# Side-chain changes in a minibinder against dynein axonemal light chain 1

The target is dynein axonemal light chain 1 from Haptophyta.

Target sequence: MTSCKEAIKDIEIDGKVAAEMEEVRLCPISNMKPLIVKMDNALSTLKKCRQLRMSSNAIAKIEGLAGCDSLVILSLARNNLKKIEGLNEISDSLEQLWLSYNQIGSFAGIEKLTNLQVLYASNNKIDKWPEVERLQGLPKLRELNLVNNPLYQKHDAEGNWRIEVIKRLEKLKNLDGSLIDDEERERAKAD

Starting binder sequence: MTRRERAATELRVLYDKFFKNDPKVPESFLDEVIKRLKALKSDKNLQVKLRKIVEDVAKEMKLDSKDINKTLFGDDELMEILRSN

All structures and effects on binding described here are computational predictions, not laboratory measurements.

## Helix 1, helix 4 and the C-terminal tail

The first candidate, F18S in binder helix 1, is computed to be strongly unfavorable relative to the starting design, which serves as the initial reference. F18 rests against target S30, whereas with serine the binder cannot be placed reliably. The large ring may help hold the docked arrangement together.

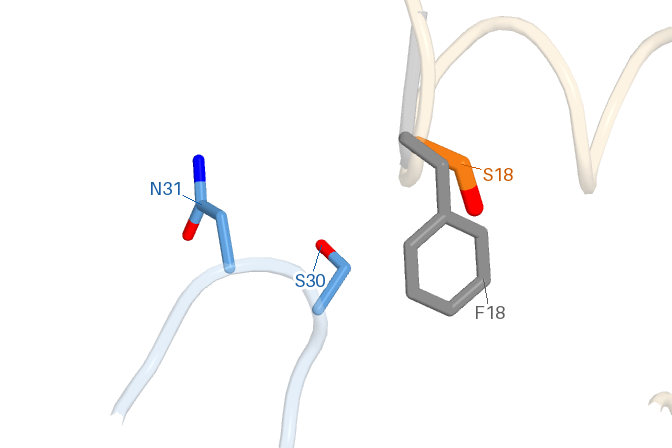
F18S overlaid on the reference pose near target S30 and N31, with the old side chain gray, the new one orange and target residues blue. Each close-up shows one of several predicted models, with close polar atoms joined by dashes; the text follows the consensus of the predictions, so the two can differ.

G74Q, in helix 4, is also computed to be highly unfavorable. The glycine backbone hydrogen-bonds to target R78. With glutamine the binder docks differently, and this residue bonds through its backbone to target S122 and lies against V147. The original arrangement may have no room for a side chain here.

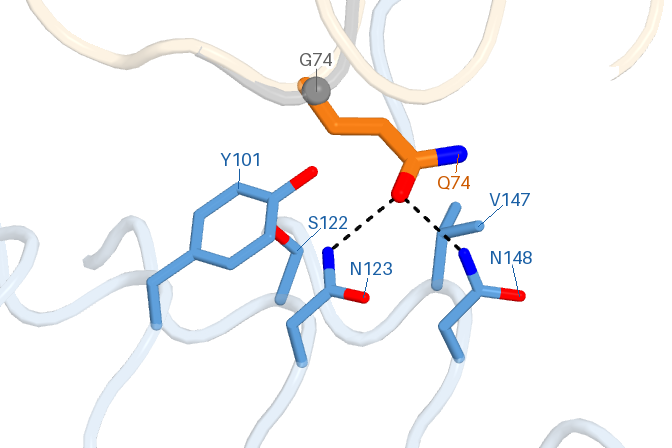
G74Q near target Y101, S122 and V147, with the reference superimposed on the candidate's pose.

In the tail, S84K is computed to be unfavorable. Serine hydrogen-bonds to target N174, while lysine finds no lasting partner, and new contacts from binder R51 and R83 do not compensate. A second positive charge beside binder R83, itself close to target R142, may be unwelcome.

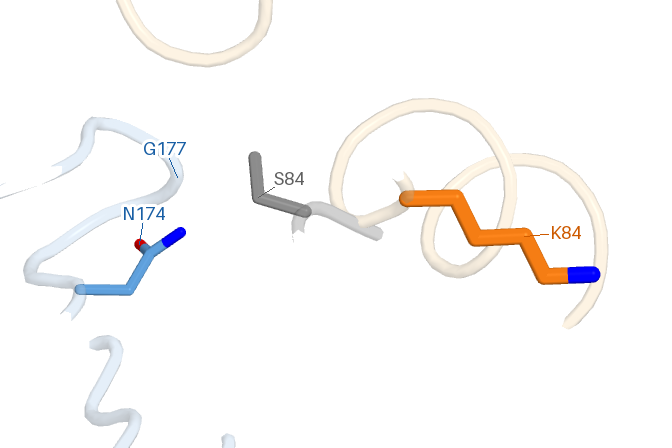
S84K with target N174 and G177.

T71A, in helix 4, is computed to be favorable and is carried into the new reference. Both residues make the same backbone hydrogen bond to target R78, so the local contact does not explain the gain. Elsewhere, binder K17 adds a hydrogen bond to the backbone of target P28, and binder R83 settles against target Y120. Alanine suits helices better than β-branched threonine and may steady this segment.

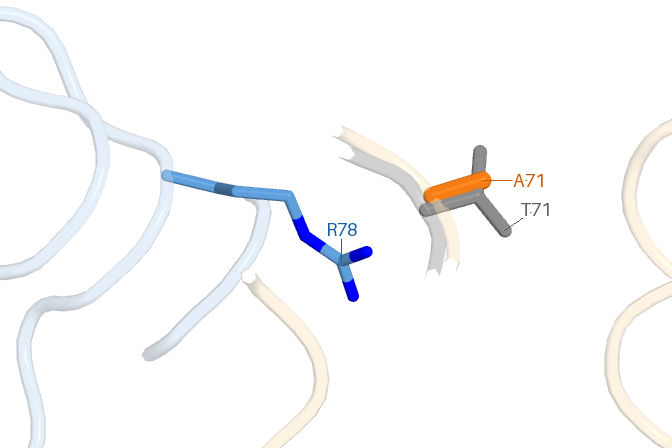
T71A beside target R78.

## Helices 3 and 5 and the adjoining tail

The helix 5 change M79G is computed to be very unfavorable. Methionine lies across W98 and Y120 on the target's strands, while glycine keeps no stable contact. Neighboring interactions rearrange: target R53 trades its salt bridge with binder D76 for bridges with E77 and E80, and binder E80 leaves target W98. Lost nonpolar packing and a more flexible helix could both contribute.

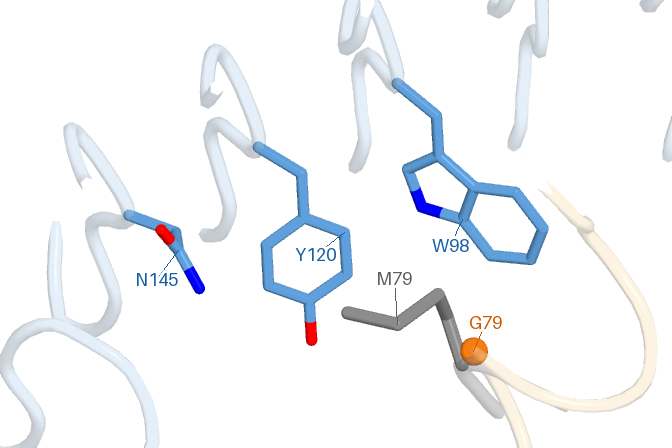
M79G with target W98, Y120 and N145.

R51S, in helix 3, is computed to be unfavorable. Arginine leans on target V147, but the short serine has no consistent contact. Binder Q47 also loses its hydrogen bond to target N145, although binder E80 gains a salt bridge to target R53. Arginine's length appears useful for packing here.

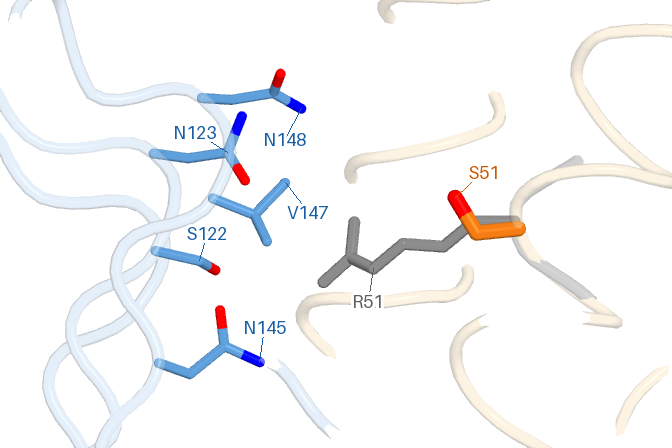
R51S near target N145, V147 and N148.

In the same helix, V48N is computed to be strongly unfavorable. Valine only grazes target D176 and S178, and asparagine still grazes S178, so the contacts do not account for so large an effect. A polar residue may disturb the binder's own packing or its helix.

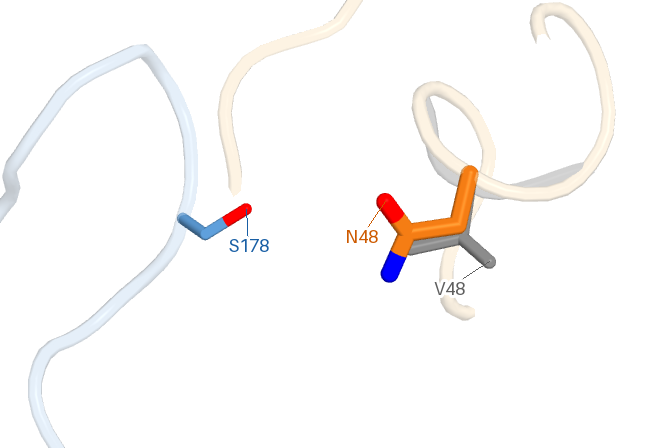
V48N beside target S178, with the reference superimposed on the candidate's pose.

E80I, in helix 5, is computed to be roughly neutral and is not retained. Isoleucine preserves glutamate's packing against target W98 and adds contact with R53. Binder R83 gains a hydrogen bond to target Y120, but binder D76 and M79 lose their packing against target W98 and Y120, respectively. These gains and losses plausibly cancel.

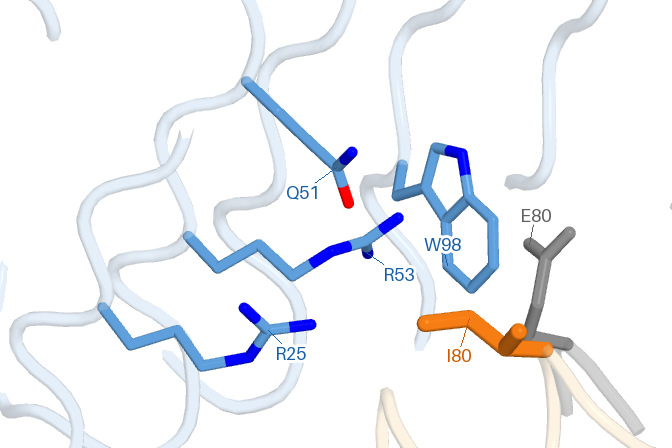
E80I among target R25, Q51, R53 and W98.

The tail change S84E is computed to be favorable, and it joins T71A in the reference. Serine's hydrogen bonds to target N174 and the G177 backbone give way to packing against L179, probably through glutamate's methylene groups. Lysine also has such groups yet fares worse than serine, which suggests that charge matters too, although E84 forms no salt bridge with the target.

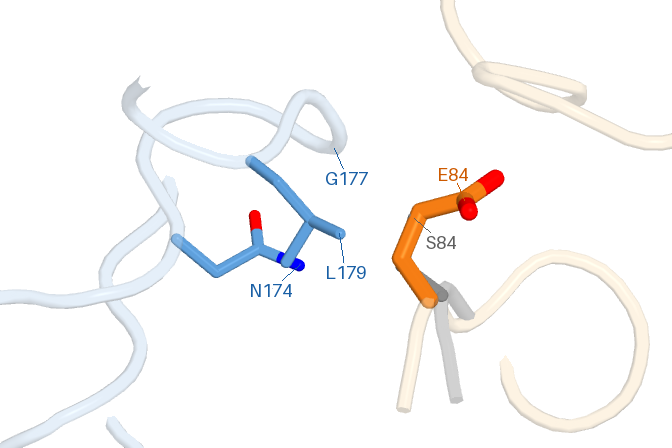
S84E with target N174, G177 and L179.

## The target loops bearing R78, Y101 and V147

A71R, in helix 4, is computed to be highly unfavorable against the updated reference. Alanine's backbone bond to target R78 disappears, and arginine merely brushes Y101. The binder shifts: its Q47 and R51 leave target N145 and V147 and bond to the backbones of G177 and D176, while binder N69 loses its bond to target Y101. A bulky cation probably fits poorly so near target R78.

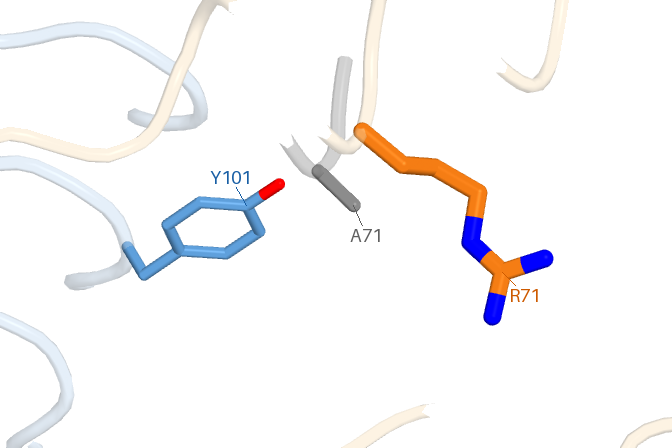
A71R beside target Y101, with the reference superimposed on the candidate's pose.

The helix 3 candidate R51N is computed to be unfavorable. Like serine, asparagine fails to maintain contact with target V147, and here binder K70 also loses its backbone bond to target Y101. Both replacements are consistent with a need for reach at position 51.

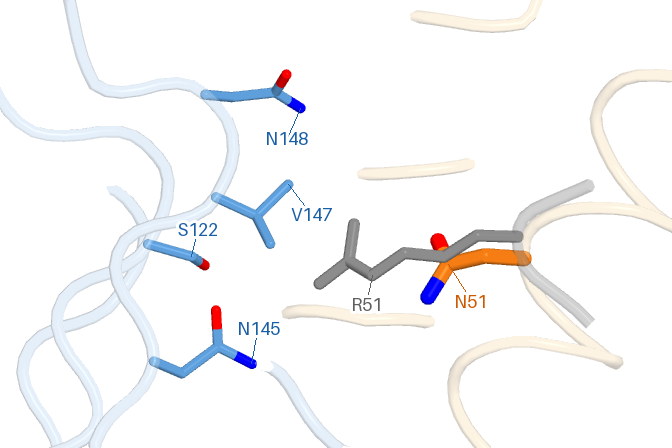
R51N near target S122, N145, V147 and N148.

For F18Q, in helix 1, the computed effect is strongly unfavorable. In the current reference, the ring sits against target N31. Glutamine instead hydrogen-bonds to target Y101 in a shifted pose that brings binder K17 near the like charge of target R78 and breaks the helix 3 contacts with target N145 and V147. As with serine, a polar group seems a poor substitute for the ring.

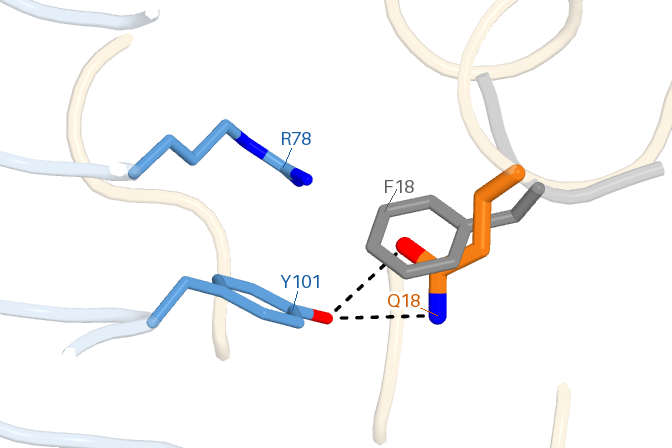
F18Q near target R78 and Y101, with the reference superimposed on the candidate's pose.

G74L, in helix 4, is computed to be very unfavorable. Glycine bonds through its backbone to target R78, whereas the leucine candidate has no dependable docking arrangement. Since both a polar and a nonpolar replacement fare badly, glycine's small size or backbone freedom is the likely requirement.

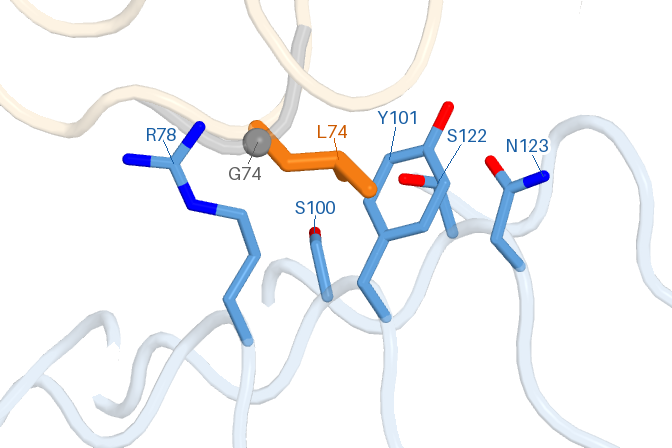
G74L overlaid on the reference pose near target R78, Y101 and S122.

At the neighboring position, F73I is likewise computed to be strongly unfavorable. Phenylalanine makes only glancing contact with target Y101. With isoleucine the binder adopts another pose, in which this residue meets target V147 and forms a backbone hydrogen bond to N145. The ring may matter mainly for supporting the binder's own shape.

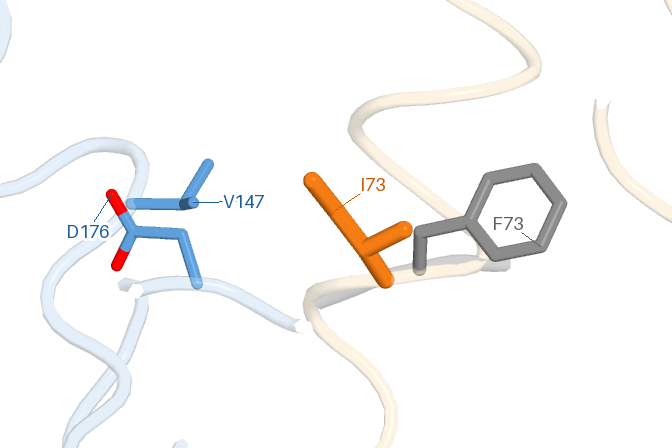
F73I near target V147 and D176, with the reference superimposed on the candidate's pose.

## The tail beside target Y120 and E143

R83P, just after helix 5, is computed to be highly unfavorable. Despite the nearby positive charge of target R142, arginine lies against Y120 and forms a salt bridge with E143. With proline, no trustworthy pose emerges. Proline offers neither the reach nor the charge, and it may also distort the tail's backbone.

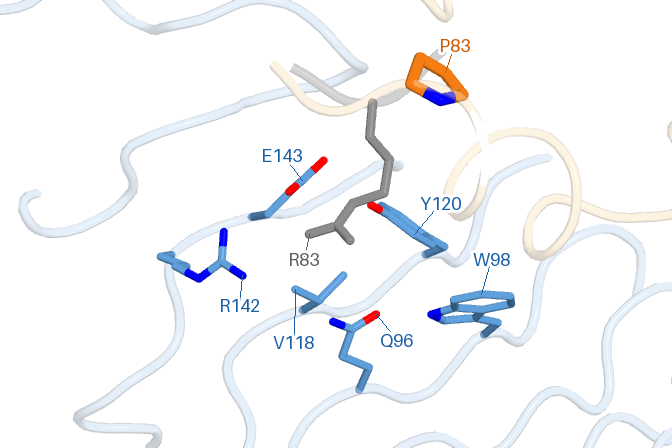
R83P overlaid on the reference pose near target Y120, R142 and E143.

## The complete interface

The best design carries T71A+S84E. It is computed to be much more favorable than the starting design, and its interface is predicted with confidence.

Final binder sequence: MTRRERAATELRVLYDKFFKNDPKVPESFLDEVIKRLKALKSDKNLQVKLRKIVEDVAKEMKLDSKDINKALFGDDELMEILREN

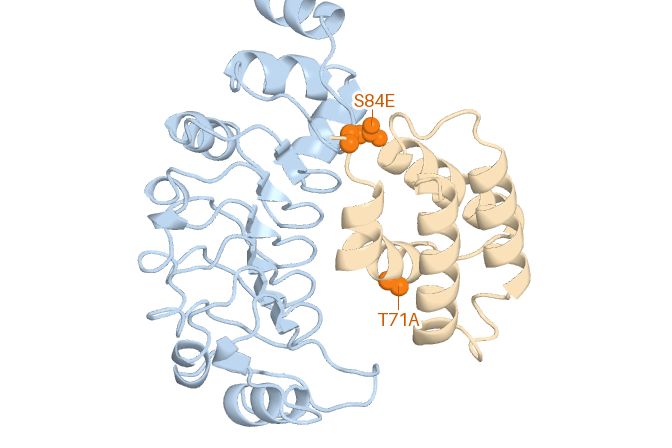
The final complex, with the target pale blue, the binder pale orange and the side chains changed by T71A+S84E as orange spheres.

The predictions favor a binder that brings its helix 4 backbone close to target R78 and Y101, with hydrogen bonds from binder positions 69, 70, 71 and 74. Alanine at 71 and glycine at 74 suit this approach. Acidic binder residues D75, D76 and E77 pair with target R78, R53 and R25, respectively, although no candidate tests them directly.

Around this center, the preferred binder residues are a nonpolar methionine at 79 against target W98 and Y120, a long arginine at 51 against target V147, an arginine at 83 reaching target Y120 and E143, and a glutamate at 84 beside target L179. Position 80 accepts glutamate or isoleucine. The predictions also favor keeping the binder's hydrophobic F18, V48 and F73, even where direct contact is slight. They disfavor bulk at 71 or 74, polar replacements at 18 or 48, shortening at 51 or 79, proline at 83 and lysine at 84.